The surface covered by this binder lay across several strands of an outer membrane protein beta-barrel domain-containing protein from the FCB group of bacteria. Aromatic and aliphatic side chains filled its middle, and charged loops lined its edges. The binder was a 65-residue miniprotein with two helices and a leading loop.

Target sequence, possibly one domain of the protein: MFKRFLIVAGFWVCCVSVNRADAGFGIFSLSTKAGLDVVQSNDTRHFFALQSDVATVFSKRLRLELSGEIGSGTDLDGTPIKSVGGGGFLRYLWPNESMTAFAYMGGGLGLNRLKRKRLILDTFEHDMQLTLHFILVGMEKHAMKGRIKALIEVRWVLGDEEDATALRTAVGLGVNFGKP

Starting binder sequence: SKKKMSKKEFREQAIARIDEQIDILEAALAKVKNSPDPGSKENQEEIESLEYFLYLLRAVKALLQ

Here is the predicted structure of the unmutated complex.
């Protein structure tokens, strides 16, 4: 089911994106990001993410990003934390004149499941965290005739608990499709 | 220790971040509208895109209030 959903979604996105012939923004990309979450409770966590990015039907500058991620770290008291989740985000891009570098901002929703080892008698505690992401600033550079991209990004992740609220810094690498 | 944020605190922080993004996008929109040829196809596409993104941000802000 998951593979069929991805294939059908990818097909619809590709069909729509082809009608908005690229002016150097690209149509579709797959990328990975890795970085640090400085959690508001003073924890630091690592994360790794895979995401896809497509032009929306509304604008070649406005991109839809769908991501899945994993993360790990410890609380200040040494409690191990693991996270798995994902999200959906919109990004607005500002290009340079040569269409090789793009500043961006945006935001969206994340949903993560955290697993904590709590106290001697409780082996694990699970939480679901819904978060708002604010992509404060990002920079994306396309290289190798637009086939690959590299990015750096800072986002504020806001949750309903202090341990779900973090400043996230990341670097990423990806491949572009549909760039001339 | 872990502190749970009240729904009011969550909404207030979200609105503040949305307002920061709105300010940036409004400045960007004003810049395009004040460009030498704001009626060009390229500039009109940028204006529409910024207005759409601003509409979405304002709609989310309204839902949080």

Nothing was measured in a laboratory: every structure was computed, and every effect was judged from the modelled interface.

In the starting design, the binder's leading loop ran beside target residues D160 to D163. Its first helix crossed the target's L158, W156, F134, M105 and W94, and its second lay against the target's F58, R61, L62 and Y92.

The first mutant carried A to N at position 14, R to K at position 17 and L to I at position 50. Under these substitutions, predicted affinity fell steeply, and the binder could not be placed reliably. Its A14 had grazed the target's L132, F134 and L158, its R17 had lain on F134 and W156, and its L50 had met Y92. A larger, polar asparagine may have suited that greasy patch poorly, but the three effects could not be separated.

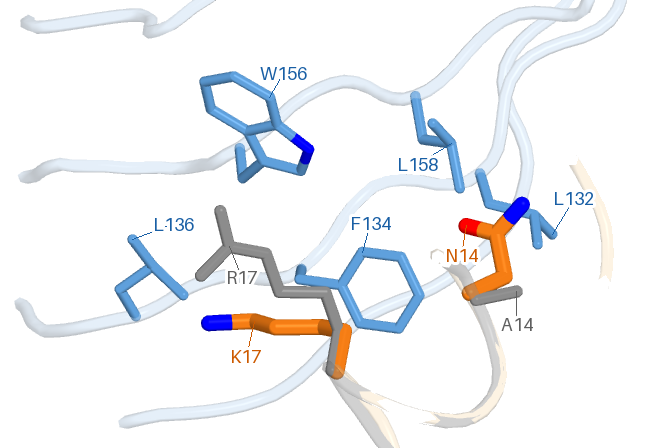
R to K at position 17 and A to N at position 14, laid onto the earlier pose near target L132, F134, W156 and L158, with old side chains gray, new ones orange and target residues blue. In every panel, a dashed line is a polar contact in that particular model; the description keeps to bonds found in a majority of the models.

The next mutant combined F to I at position 10, E to Q at position 46 and F to P at position 53. The change was predicted to hurt binding badly, and no dependable complex emerged. Binder F10 had covered the target's L132 and L158 to D160, binder E46 had formed a salt bridge with target R61, and binder F53 had touched the target's L62, Y92 and G106. Two aromatic rings and a charge pair went at once, and proline, lacking a backbone NH, may also have disrupted the second helix.

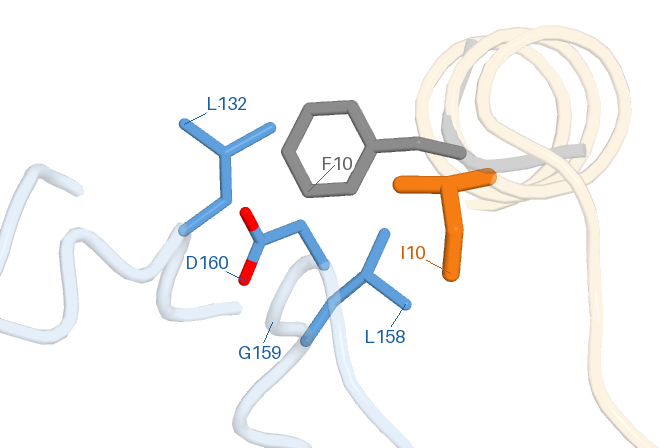
F to I at position 10, laid onto the earlier pose beside target L132, L158, G159 and D160.

Given Y to E at position 52, the model expected improved binding, and this mutant became the best design so far. The tyrosine, on the second helix, had rested against the target's F58 and L62, whereas glutamate reached only F58. Far away, binder K2 no longer sat close to the like-charged target R118. These contacts did not clearly explain the gain, though they suggested that the ring was dispensable.

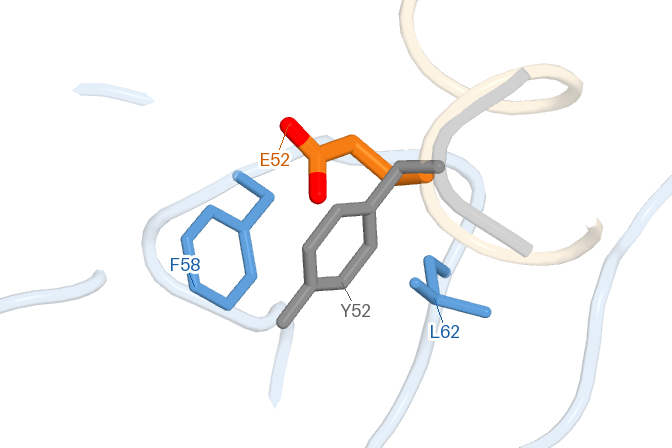
Y to E at position 52, with target F58 and L62.

For K to S at position 7, Q to K at position 13 and E to L at position 52, the predicted direction was sharply downward, and the binder's placement became uncertain. Its K7 had made no lasting contact, its Q13 had leaned on target L158, and its E52 had touched target F58. Nothing in those contacts singled out a cause.

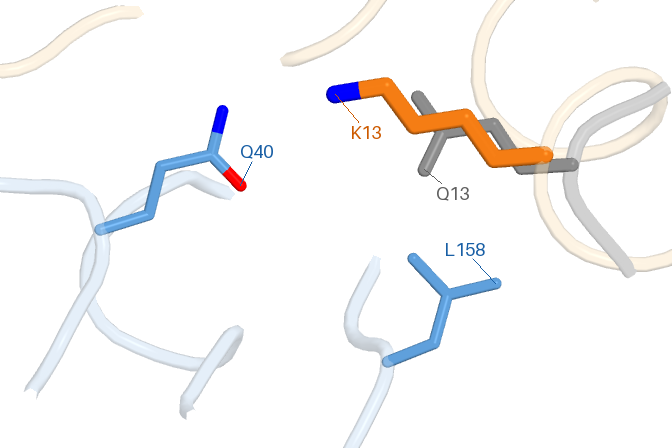
Q to K at position 13, with target Q40 and L158.

Under K to R at position 2, Q to K at position 13 and R to K at position 17, predicted affinity rose, making this the best design so far. In the leading loop, K2 had touched only target D163. Arginine formed salt bridges with the target's E125, D127 and D163, despite lying near the positive R116 and R118. On the first helix, binder K13 added target W156 to its contact with L158, and binder K17 added target L136 to F134 and W156.

Arginine's broad charged group can engage several carboxylates, while lysine's methylene chain can lie along hydrophobic residues. Either could have contributed. Both new lysines had appeared in earlier, poorly rated mutants, so a loss in combination had said little about each substitution.

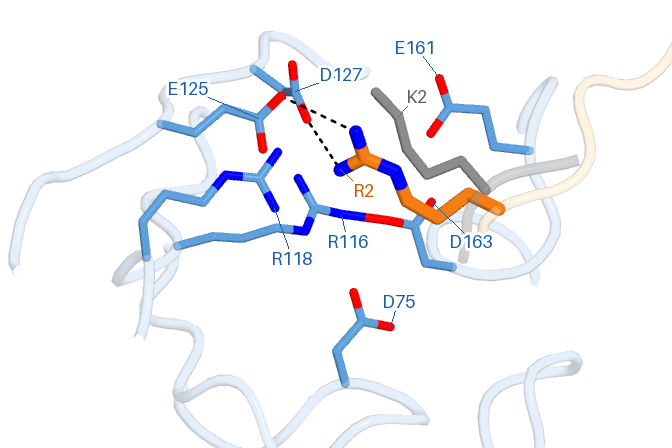
K to R at position 2, among target R116, R118, E125, D127 and D163.

Next came K to S at position 17, E to K at position 45 and E to M at position 52. The change was predicted to weaken binding greatly, and the binder settled in a different pose. Its K17 left the target's F134, L136 and W156, and the serine hydrogen-bonded to T169 instead. Its E45 had paired with target K60, whereas K45 lay on S98. Its residue 52 traded a faint contact with target F58 for faint ones with N96, A103 and M139. Shortening one side chain and reversing another's charge plausibly undermined the original pose.

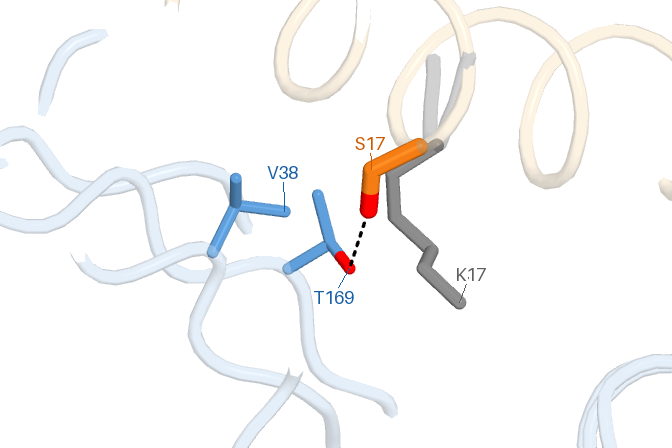
K to S at position 17, with the old binder laid onto the new pose near target V38 and T169.

Given F to M at position 10 alone, the model expected greatly diminished binding and found no convincing placement. The phenylalanine had sat at the target's L132, L158, G159 and D160. Methionine is also hydrophobic, so this site probably needed the breadth and rigidity of a ring, a reading consistent with the earlier isoleucine mutant.

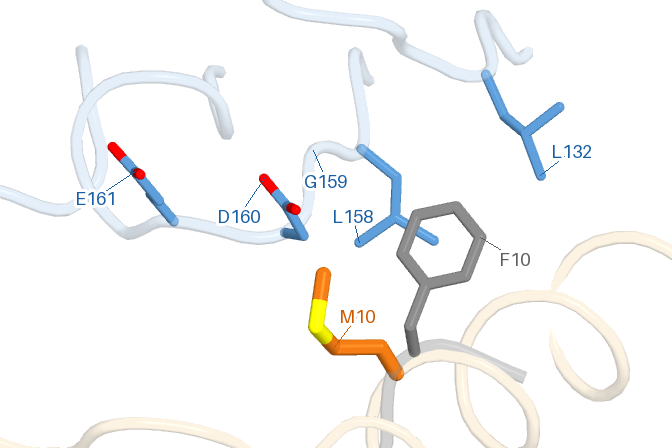
F to M at position 10, laid onto the earlier pose beside target L132, L158, G159 and D160.

With K to R at position 17, predicted binding turned steeply downward. Arginine retained the target's F134 and W156 but missed L136, and binder K13 lost its contact with target W156. Since the charge was unchanged, shape was the likelier cause: the bulkier tip may have disturbed the way these neighboring binder residues shared the tryptophan. Arginine had been workable in the starting design, so the size of the penalty may have depended on context.

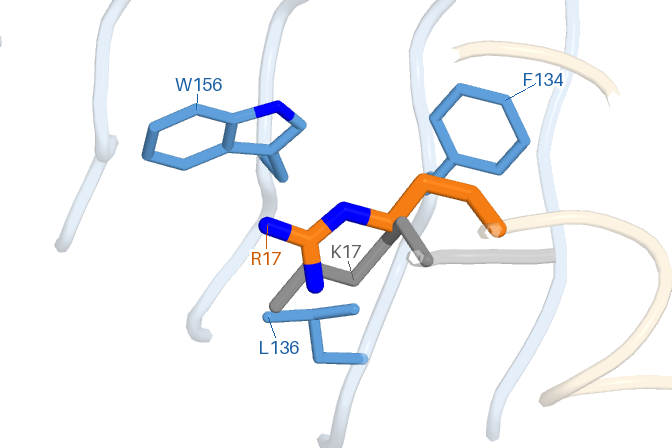
K to R at position 17, with target F134, L136 and W156.

Under L to T at position 25, predicted affinity dropped far, and no trustworthy pose remained. This first-helix leucine had rested on the target's W94 and M105. Threonine was shorter and brought a hydroxyl group to a nonpolar patch, and either feature might have been costly.

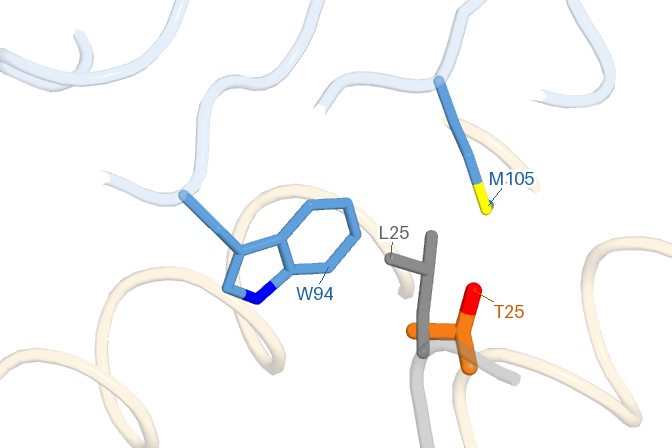
L to T at position 25, with target W94 and M105.

Another mutant joined R to K at position 2, A to N at position 14 and E to A at position 46. The change was predicted to damage binding severely, again leaving the complex ill defined. It altered the binder arginine that had bridged the target's E125, D127 and D163, and removed the acid paired with target R61. Asparagine near the target's L132, F134 and L158 had now accompanied two large losses, which made it suspect, although it was never tried alone.

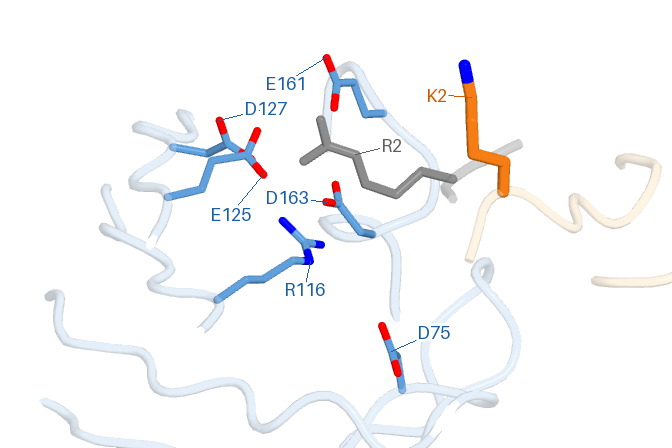
R to K at position 2, with target R116, E125, D127 and D163.

Given I to V at position 15, the model expected essentially unaltered binding, and the substitution was not kept. Neither side chain, on the first helix, made persistent contact with the target, so losing a methyl group there apparently mattered little.

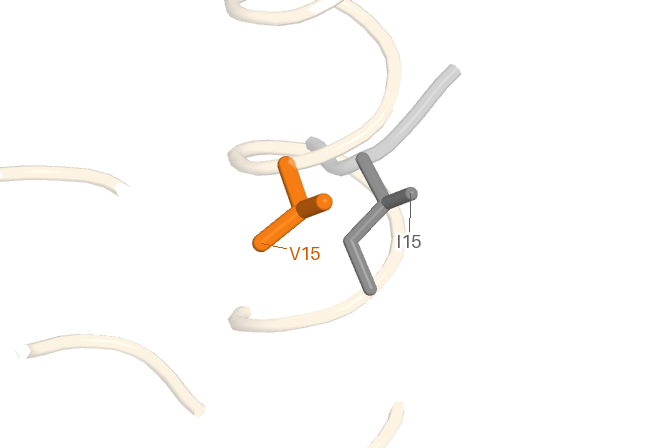
I to V at position 15, with no target residue near enough to be drawn.

For I to V at position 24, L to V at position 25 and E to K at position 52, the predicted direction was upward, and the mutant became the best design so far. Binder V24 kept the contact with target M105, while V25 gave up W94 and only brushed M105. Binder K52 lay on target F58 and hydrogen-bonded to its backbone, where glutamate had hardly reached that residue. Elsewhere, binder L50 gained target W94, and binder F53 exchanged target G106 for M105.

The smaller valines may have let the second helix settle onto that patch, but the credit could not be divided. Because valine is close to threonine in size, the earlier loss at position 25 now seemed more a matter of polarity than of length.

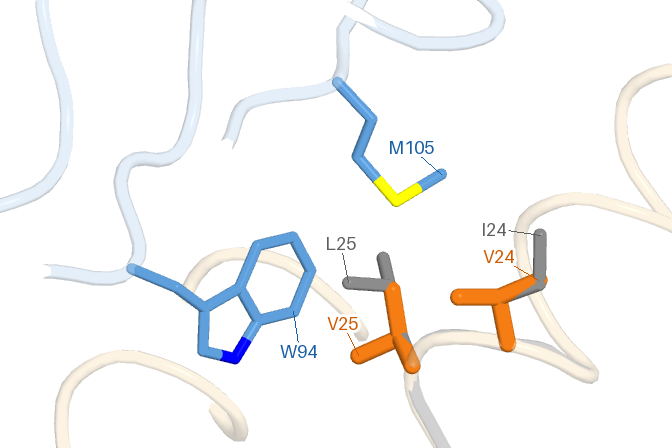
L to V at position 25 and I to V at position 24, with target W94 and M105.

Under E to Q at position 46, L to I at position 56 and L to M at position 64, predicted affinity scarcely moved, and none was carried forward. Binder Q46 still lay against target R61, without the salt bridge. Binder residue 56 shifted from target W12 to L90, and residue 64 from a glancing contact with M1 to one with L132. Binder S49 moved its hydrogen bond from target S59 to Y92 and gained R61, while binder K17 lost target L136. The salt bridge thus appeared expendable, at least amid these rearrangements.

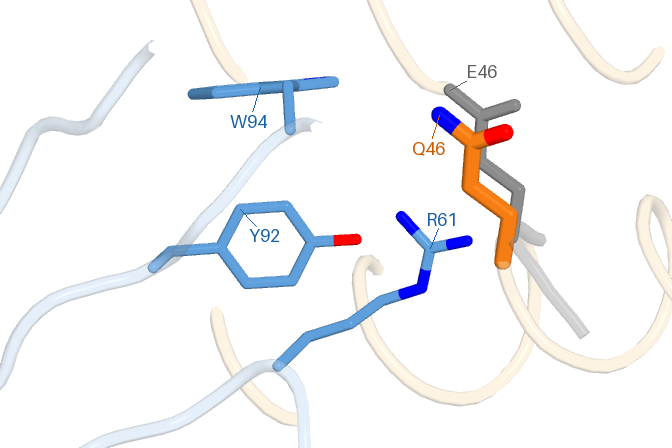
E to Q at position 46, with target R61, Y92 and W94.

A further mutant had K to Y at position 13, Q to Y at position 21 and E to W at position 46. The change was predicted to hurt binding greatly, and the pose shifted. Binder Q21 had touched target M105 and hydrogen-bonded to the backbone of G106 and I135; tyrosine instead met V154 and hydrogen-bonded to T169. Binder residue 13 left the target's W156 and L158 for V38 and L167, and residue 46 left R61 for K141. The large rings may not have fitted the original interface, and the glutamine's backbone bonds were forfeited.

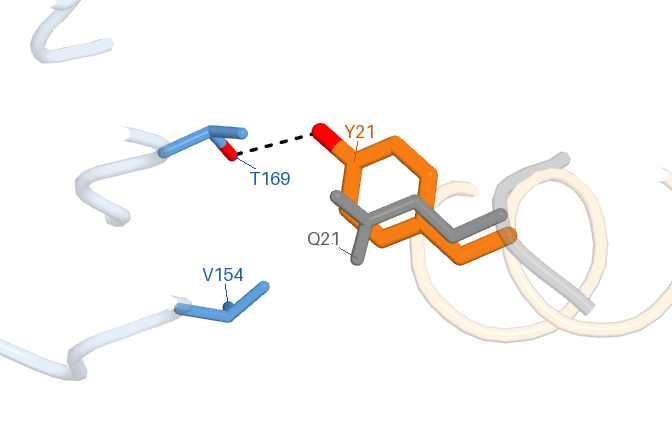
Q to Y at position 21, with the old binder laid onto the new pose near target V154 and T169.

Given R to K at position 2, K to R at position 17 and K to E at position 52, the model expected diminished binding, and the mutant was set aside. Binder R2, by then bridging the target's D75 and D163 and touching R116, gave way to a lysine that bridged D127 and D163. Binder R17 again missed target L136, and E52 lost hold of target F58. The decline agreed with the earlier results, though it was milder than with arginine at position 17 alone.

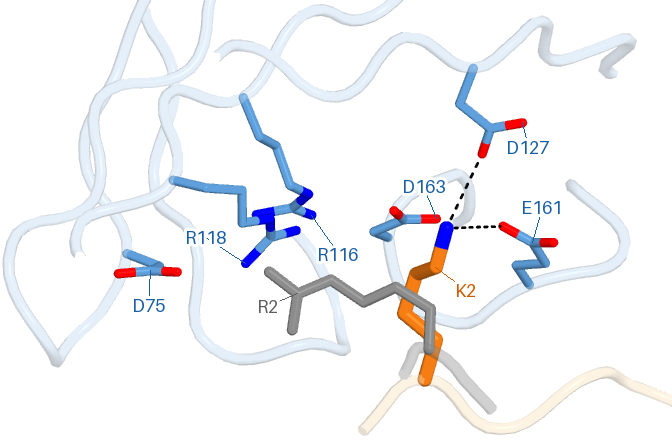
R to K at position 2, with target D75, R116, R118, D127 and D163.

The best design overall was therefore the mutant that introduced the paired valines. Relative to the start, it carried R2, K13, K17, V24, V25 and K52. Its interface was modelled with confidence, and its predicted binding was far better than the starting design's.

Final binder sequence: SRKKMSKKEFREKAIAKIDEQIDVVEAALAKVKNSPDPGSKENQEEIESLEKFLYLLRAVKALLQ

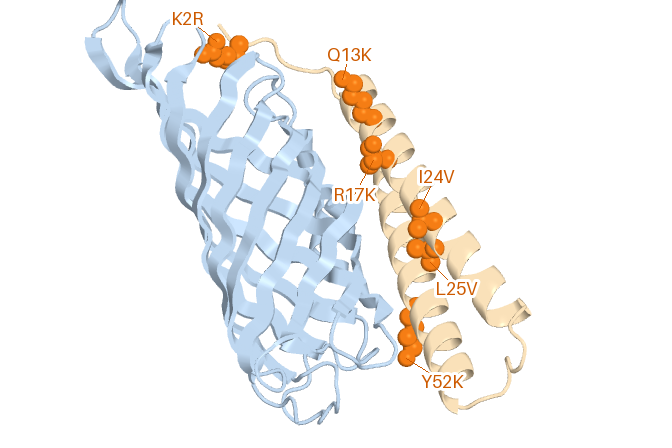
The whole final complex, with the target pale blue, the binder pale orange and the side chains that differ from the start as orange spheres.

Taken together, the predictions favored a binder that covered the target's hydrophobic strands with closely fitted side chains. The firmest evidence, from single substitutions, supported phenylalanine at binder position 10 against target L132 and L158, lysine at position 17 across F134, L136 and W156, and a nonpolar residue at position 25 near M105. Evidence from combinations favored arginine at position 2 among the target's acidic residues, lysine at position 13 beside W156, and lysine at position 52 reaching the backbone of F58. The best design also retained binder Q21 for backbone hydrogen bonds, L50 and F53 against target Y92, and E45 opposite target K60, although none was tested alone.

The predictions disfavored methionine at binder position 10, arginine at 17 and threonine at 25, and preferred glutamate to tyrosine at 52. With less certainty, they argued against asparagine at 14, proline in the second helix, charge reversal at 45, and bulky aromatics introduced together at 13, 21 and 46.